User: How does a nanobody hold a patch that is greasy in the middle and charged at its edges? The target is an ATP-binding cassette domain-containing protein from Lactobacillus kefiranofaciens. Both chains are numbered sequentially.
Target sequence: MIEMKNVSFDYVTFEKNPGLKGALKDFFRRKSHKKRAINTLNLTIKDGEVIGLIGPNGGGKTTFAKLLTGIIEATEGNIKIDNINPALHCKSFYQNIGVMFGQKTQLSWNLPPIDTFNMLSAIYELTDKNYKNRLNYLVEVLNLKDIIKIPVRKLSLGQRVKCELLCALIHSPKYLFLDEPTLGLDIETQKNIYDFLLEENRINKTTIIFTSHNLRDIEAISKRLLILVQGHIILKLSNLLCK
Starting nanobody, the first parent sequence: QVQLQESGGGLVQAGGSLRLSCAASERTDSINAMGWFRQGPGKEREFAAAISWRGGTTYYADSVKGRFTISRDNDKNTVYLQMNSLKPDDTAVYYCAAVNVPYPPGYSDDLLDYYWGQGTQVTVSS

Reply: The difficulty is satisfying both characters at once. Target Met119, Ala122 and Ile123 offer a greasy helix surface, while target Lys104, Glu125, Asp128 and Lys132 surround it with charge. The binder needs nonpolar side chains over the first group and hydrogen bonds or opposite charges for the second. Everything here is computed, not measured: a model predicts the complexes and scores their interfaces to estimate changes in binding.

User: The first round makes four CDR3 mutations: Tyr103 to Gly, Asp109 to Glu, Asp110 to Gly and Leu112 to Pro. What happens?

Reply: The combination is predicted to diminish binding. Tyr103 packs against target Tyr94, whereas Gly103 only grazes it. Leu112 loses its packing on target Gln106 and Leu120 when it becomes proline. Glu109 does gain contact with target Ile71, but Gly110 makes no lasting contact. One likely factor is the aromatic ring lost at 103. The parent sequence stays unchanged.

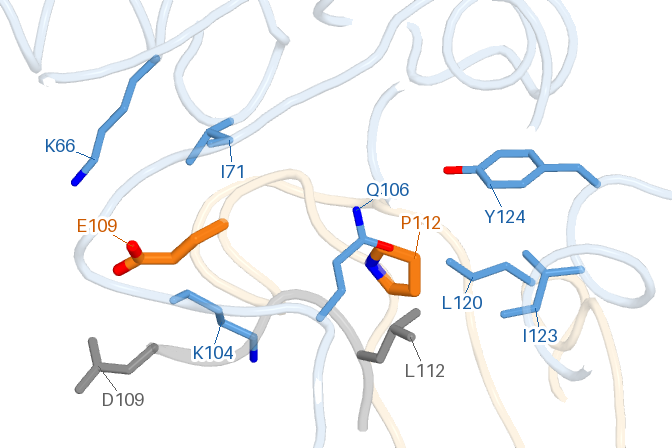
Leu112 to Pro and Asp109 to Glu, with old side chains gray, new ones orange and target residues blue, including Lys104, Gln106 and Leu120. Dashes in these pictures mark polar contacts in a single prediction; the text counts only contacts that most of the models share.

User: Next, Ala50 to Val, Ser52 to Tyr, Arg54 to Leu and Ser108 to Glu go onto that same parent sequence. Does this suit the site?

Reply: It underperforms in silico by a large margin, and the model settles on no reliable placement. In the parent sequence, Ser52 packs on target Ala122 and Glu125, Ala50 lightly touches Met119 and Ala122, and Ser108 lies near Lys104. Arg54 sits near Lys91, a like charge, so losing it might have seemed helpful. Perhaps the much larger Tyr52 crowds the helix, but the round cannot isolate that. These mutations are dropped.

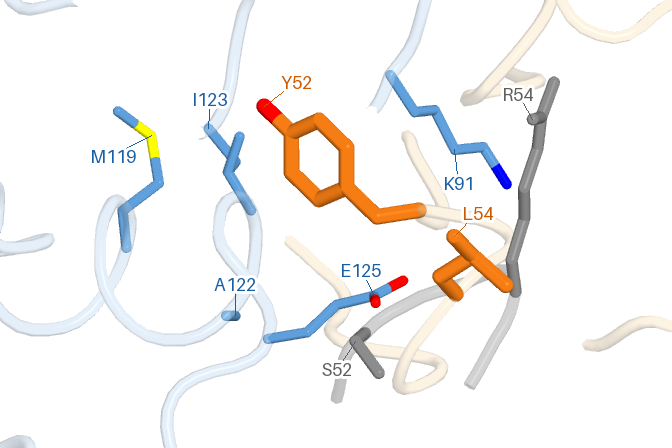
Arg54 to Leu and Ser52 to Tyr, shown with target Lys91, Ala122 and Glu125.

User: What about Ser52 to Ile, Tyr59 to Phe and Gly106 to Thr?

Reply: A large predicted loss follows, again without a dependable pose. Tyr59 packs on target Ser121, Ala122 and Leu126, and its side chain hydrogen-bonds to the backbone of Ser121 and Leu126. Phenylalanine keeps the ring but has no hydroxyl, which probably costs those bonds. Ser52 touches Ala122 and Glu125, while Gly106 merely brushes Ile71, so their shares remain unclear. The parent sequence stands.

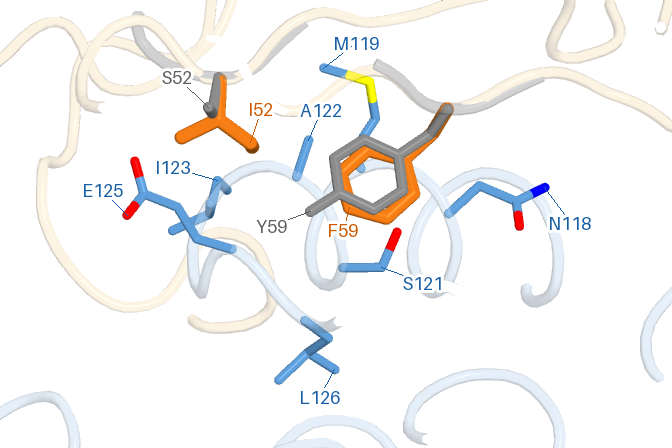
Tyr59 to Phe and Ser52 to Ile, laid onto the earlier pose near target Ser121, Ala122 and Leu126.

User: And Pro104 to Ser, Leu112 to His and Tyr114 to Arg?

Reply: Binding is predicted to fall sharply, and the new contacts can't be read with confidence. Before the change, Pro104 packs on target His89, Leu112 on Gln106 and Leu120, and Tyr114 hydrogen-bonds to Thr116. Arginine lacks tyrosine's phenol group, so that last interaction may be hard to replace. None of the three is carried forward.

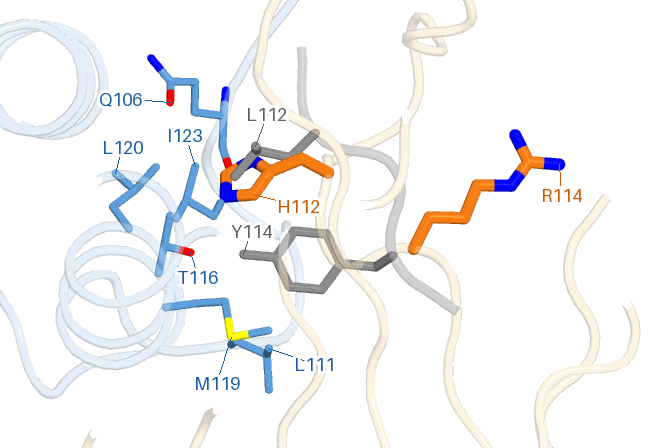
Leu112 to His and Tyr114 to Arg, shown with target Gln106, Thr116 and Leu120.

User: Now Ser52 to Gly, Ser108 to Leu and Asp113 to Glu. Does removing a side chain at 52 hurt?

Reply: Not in this combination, which is predicted to boost binding. Gly52 only skims target Ala122 and Glu125, but the backbones of Arg54, Gly56 and Thr57 now hydrogen-bond to Glu125, and that of Leu108 bonds to Lys104. Glu44 gives up its salt bridge with Lys154. Position 113 has no lasting contact either way. Possibly the smaller residue lets CDR2 sit closer to Glu125, though the round does not separate the three mutations. All three enter the parent sequence.

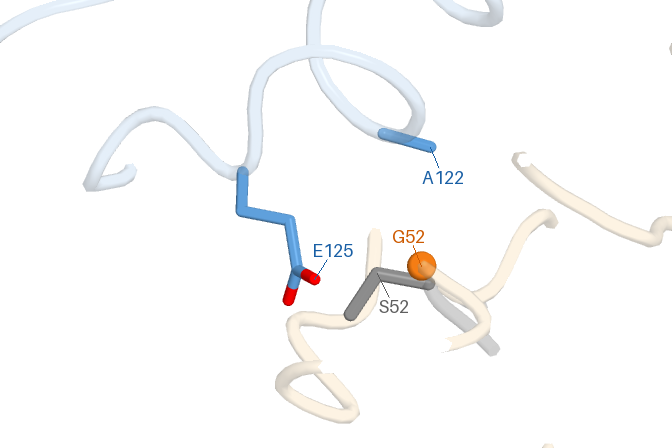
Ser52 to Gly, shown with target Ala122 and Glu125.

User: On that new parent sequence, try Gly52 to Asp, Gly55 to Arg, Asp110 to Glu and Leu111 to Ala.

Reply: This set is far weaker by prediction, with no trustworthy placement. Gly52 lies beside target Glu125, and Gly55 hydrogen-bonds to Glu125 through its backbone. Leu111 packs on Lys104, Thr105 and Gln106, while Asp110 just reaches Lys104. An aspartate at 52 could repel Glu125, since both are acidic. The parent sequence keeps its glycines, Asp110 and Leu111.

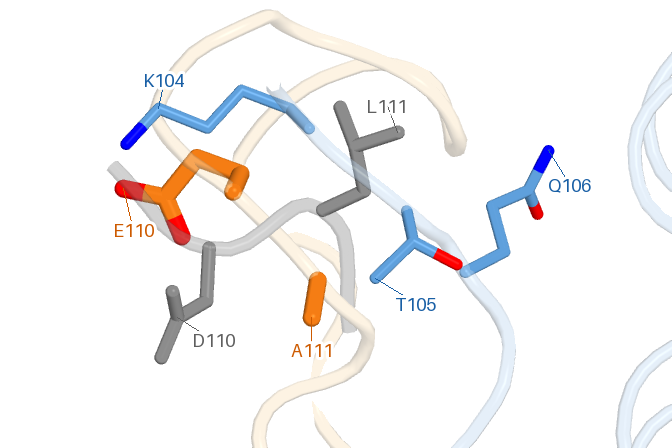
Leu111 to Ala and Asp110 to Glu, shown with target Lys104, Thr105 and Gln106.

User: Suppose serine returns at 52, alongside Asn32 to Lys, Pro105 to Leu and Asp110 to Gly?

Reply: The predicted result is a loss, plain but not drastic. Lys32 still packs on target Ile123, Ser52 regains Ala122 and Glu125, and Gly110 forms a backbone-to-backbone bond with Thr105. Tyr114 also gains Leu111. Against that, Leu105 drops the slight contact Pro105 had with Ile71, and the backbone bonds from Arg54 and Gly56 to Glu125 disappear. Losing those bonds may outweigh the gains. The parent sequence is retained.

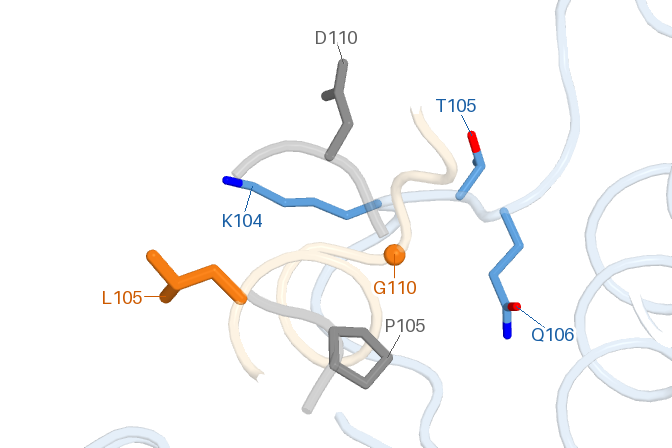
Pro105 to Leu and Asp110 to Gly, with the old binder laid onto the new pose near target Lys104, Thr105 and Gln106.

User: Then Ala33 to Val, Thr57 to Tyr and Tyr59 to Gly?

Reply: In silico it falls far behind. Val33 keeps target Ala122 and Ile123 and adds Met119. Tyr57 still packs on Glu125 but loses both hydrogen bonds Thr57 made there, one from its backbone and one from its side chain. Gly59 keeps none of Tyr59's contacts with Ser121, Ala122 and Leu126, presumably because it has no side chain to offer. All three are set aside.

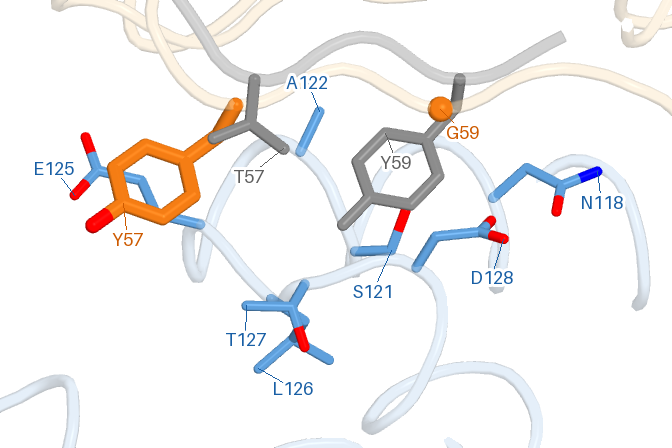
Tyr59 to Gly and Thr57 to Tyr, shown with target Ser121, Ala122, Glu125 and Leu126.

User: How about Asn32 to Tyr, Gly52 to Tyr, Pro104 to Gly and Leu112 to Ile?

Reply: Predicted binding drops heavily, and the modelled pose is unreliable. In the parent sequence Pro104 packs on target Thr69, Gly70, Ile71 and Tyr94, Asn32 on Ile123, and Leu112 on Gln106 and Leu120. Glycine at 104 has no side chain to cover that surface, a plausible contributor among four changes. The parent sequence does not move.

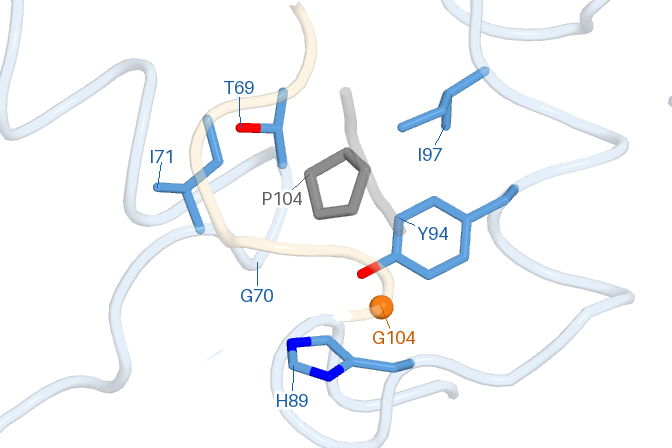
Pro104 to Gly, laid onto the earlier pose near target Thr69, Ile71 and Tyr94.

User: Next come Gly52 to Leu, Tyr103 to Phe and Tyr107 to Gly.

Reply: The model expects much poorer binding and finds no convincing arrangement. Tyr107 packs on target Ile71 and Phe101, Tyr103 on Tyr94, and Gly52 barely meets the helix. Taking the whole side chain from 107 likely opens a gap over Ile71 and Phe101. Whether Phe103 does any harm cannot be told from this round. Nothing is kept.

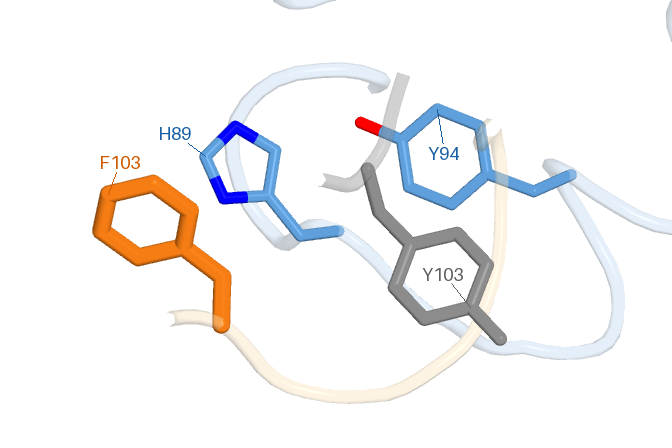
Tyr103 to Phe, laid onto the earlier pose near target His89 and Tyr94.

User: Phe103 comes back in different company: Thr57 to Ser, Val101 to Ile and Leu112 to Gln. Is the result any different?

Reply: Yes, this version outperforms the parent sequence in silico, and the pose shifts. Ile101 now packs on target Gln106, Leu120 and Ile123, where Val101 reached only Ile123. Phe103 moves from Tyr94 to Ile123 and Tyr124. Gln112 trades Leu120 for Leu107 and Ser108 while keeping Gln106, and Ser57 packs on Ala122 and Glu125 without Thr57's hydrogen bonds. Ala33 loses Ala122 and Glu44 loses Arg153. The larger Ile101 may help cover the greasy patch, but credit belongs to the set. All four mutations join the parent sequence.

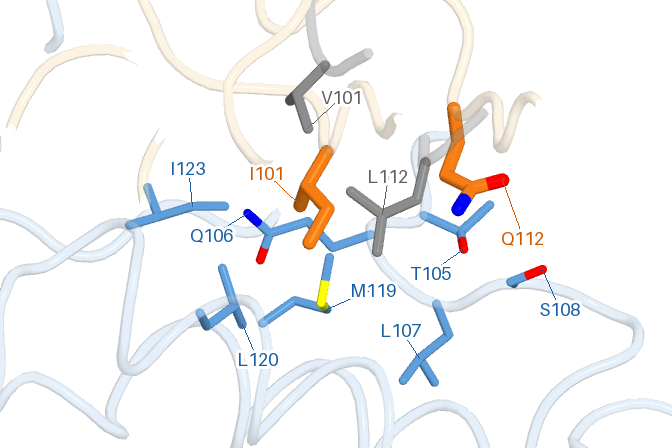
Leu112 to Gln and Val101 to Ile, with the old binder laid onto the new pose near target Gln106, Leu120 and Ile123.

User: From there, Ala33 to Ile, Gly52 to Tyr, Tyr107 to Val and Tyr114 to Leu?

Reply: A steep loss is predicted, with no settled interface. Tyr107 now packs on target Ile71, Val99, Phe101, Lys104 and Gln106, and its side chain hydrogen-bonds to the backbone of Phe101. Valine has neither the ring nor the hydroxyl, a probable weakness. Ala33 packs on Ile123 and Tyr114 on Ser108 and Leu111, so other causes remain possible. The parent sequence survives intact.

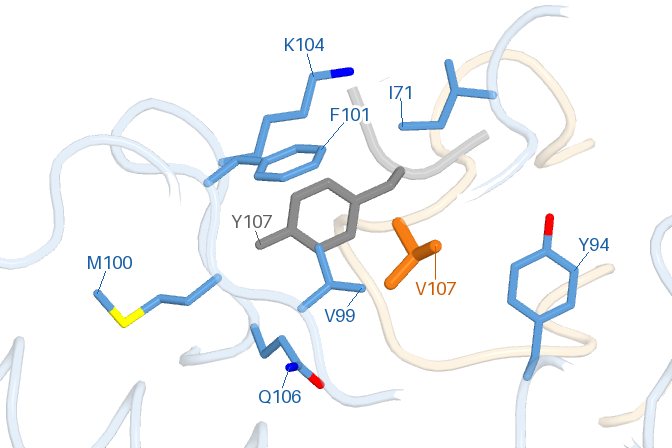
Tyr107 to Val, shown with target Ile71, Phe101, Lys104 and Gln106.

User: And Phe103 to Val, Leu108 to Ile and Tyr114 to His?

Reply: These together are predicted to diminish binding severely, and the pose is too uncertain to interpret. Phe103 packs on target Ile123 and Tyr124, Leu108 on Lys66, Ile71, Phe101 and Lys104, and Tyr114 on Ser108 and Leu111. Valine is smaller than phenylalanine and has no ring, so it may cover Ile123 and Tyr124 less well. The existing residues remain.

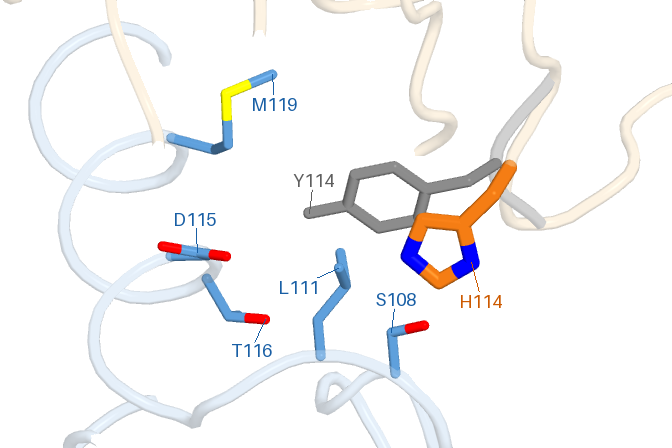
Tyr114 to His, laid onto the earlier pose near target Ser108, Leu111 and Thr116.

User: What do Gly55 to Ser, Ile101 to Phe and Phe103 to Gly do?

Reply: They bring a large predicted loss and another shift in pose. Phe101 leaves target Gln106, Leu120 and Ile123 for His89 and Tyr94, while Gly103 makes only faint contacts. Ser55 gains a backbone bond to Glu125 and Asn32 a hydrogen bond to Lys91, but Asn32 leaves Ile123 and Arg54 again nears the like-charged Lys91. The lost bulk at 103 probably leaves the greasy patch less covered. The parent sequence holds.

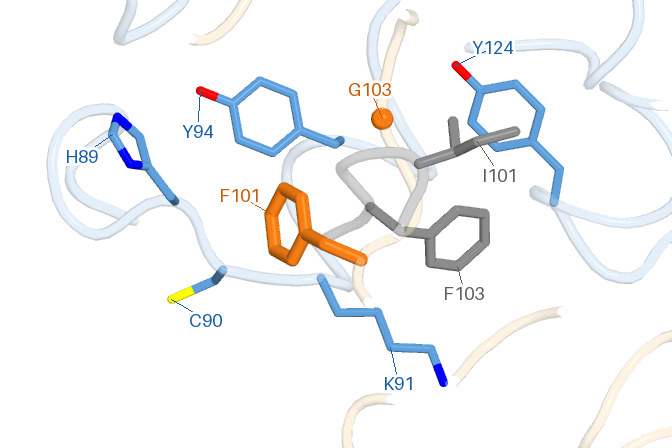
Ile101 to Phe and Phe103 to Gly, with the old binder laid onto the new pose near target His89, Tyr94 and Tyr124.

User: Now Ser57 to Thr, Pro102 to Arg and Tyr107 to Phe.

Reply: Predicted binding is much worse, and the pose moves. Arg102 loses Pro102's packing on target Lys104 and its backbone bond to Gln106. Phe107 keeps Ile71 alone, without the hydrogen bond to Phe101's backbone. Ile101 also loses Gln106 and Leu120, although Glu44 regains salt bridges with Arg153 and Lys154. Arginine's positive charge is a likely poor match for Lys104. The mutations are rejected.

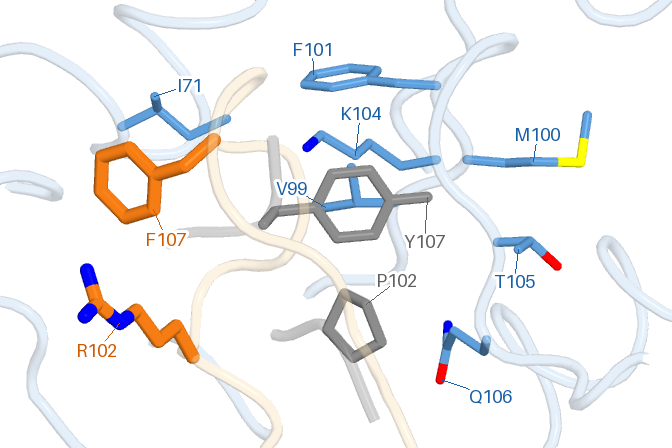
Tyr107 to Phe and Pro102 to Arg, shown with target Ile71, Phe101, Lys104 and Gln106.

User: Which sequence comes out best overall?

Reply: It is the parent sequence that entered that last round, with a large predicted gain over the start. It carries Ser52 to Gly, Thr57 to Ser, Val101 to Ile, Tyr103 to Phe, Ser108 to Leu, Leu112 to Gln and Asp113 to Glu.
Final nanobody: QVQLQESGGGLVQAGGSLRLSCAASERTDSINAMGWFRQGPGKEREFAAAIGWRGGSTYYADSVKGRFTISRDNDKNTVYLQMNSLKPDDTAVYYCAAVNIPFPPGYLDDLQEYYWGQGTQVTVSS

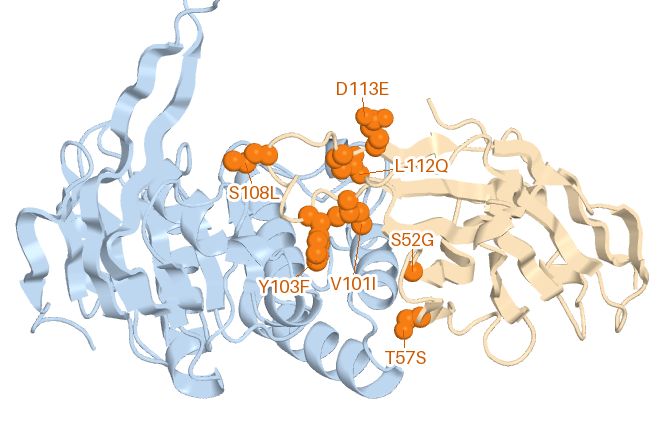
The whole final complex, with the target pale blue, the binder pale orange and the side chains that differ from the start as orange spheres.

User: So what does this target want from a binder?

Reply: The predictions favor a CDR3 that covers the greasy patch. Ile101 and Phe103 do this over target Leu120, Ile123 and Tyr124; glycine or valine at 103 appears only in losing sets, and phenylalanine both loses and wins, depending on its partners. Tyr107 looks best left alone, as Gly, Val and Phe all accompany losses. So does Tyr114, where Arg, Leu and His do. Leu108 suits the surface around Ile71 and Lys104, and Gln112 is the only replacement for Leu112 found in a winning set.

In CDR2, the predictions favor glycine at 52 and a small hydroxyl residue at 57, both near Glu125, with Tyr59 keeping its ring and hydroxyl. At the edges, Asp62 pairs with Lys132 and Lys65 with Asp128. The things to avoid are bulk or acid at 52, positive charge at 102 beside Lys104, and loss of the prolines at 104 and 105. Because mutations always came in groups, these are leanings rather than isolated effects, and whether the nanobody really binds is unknown.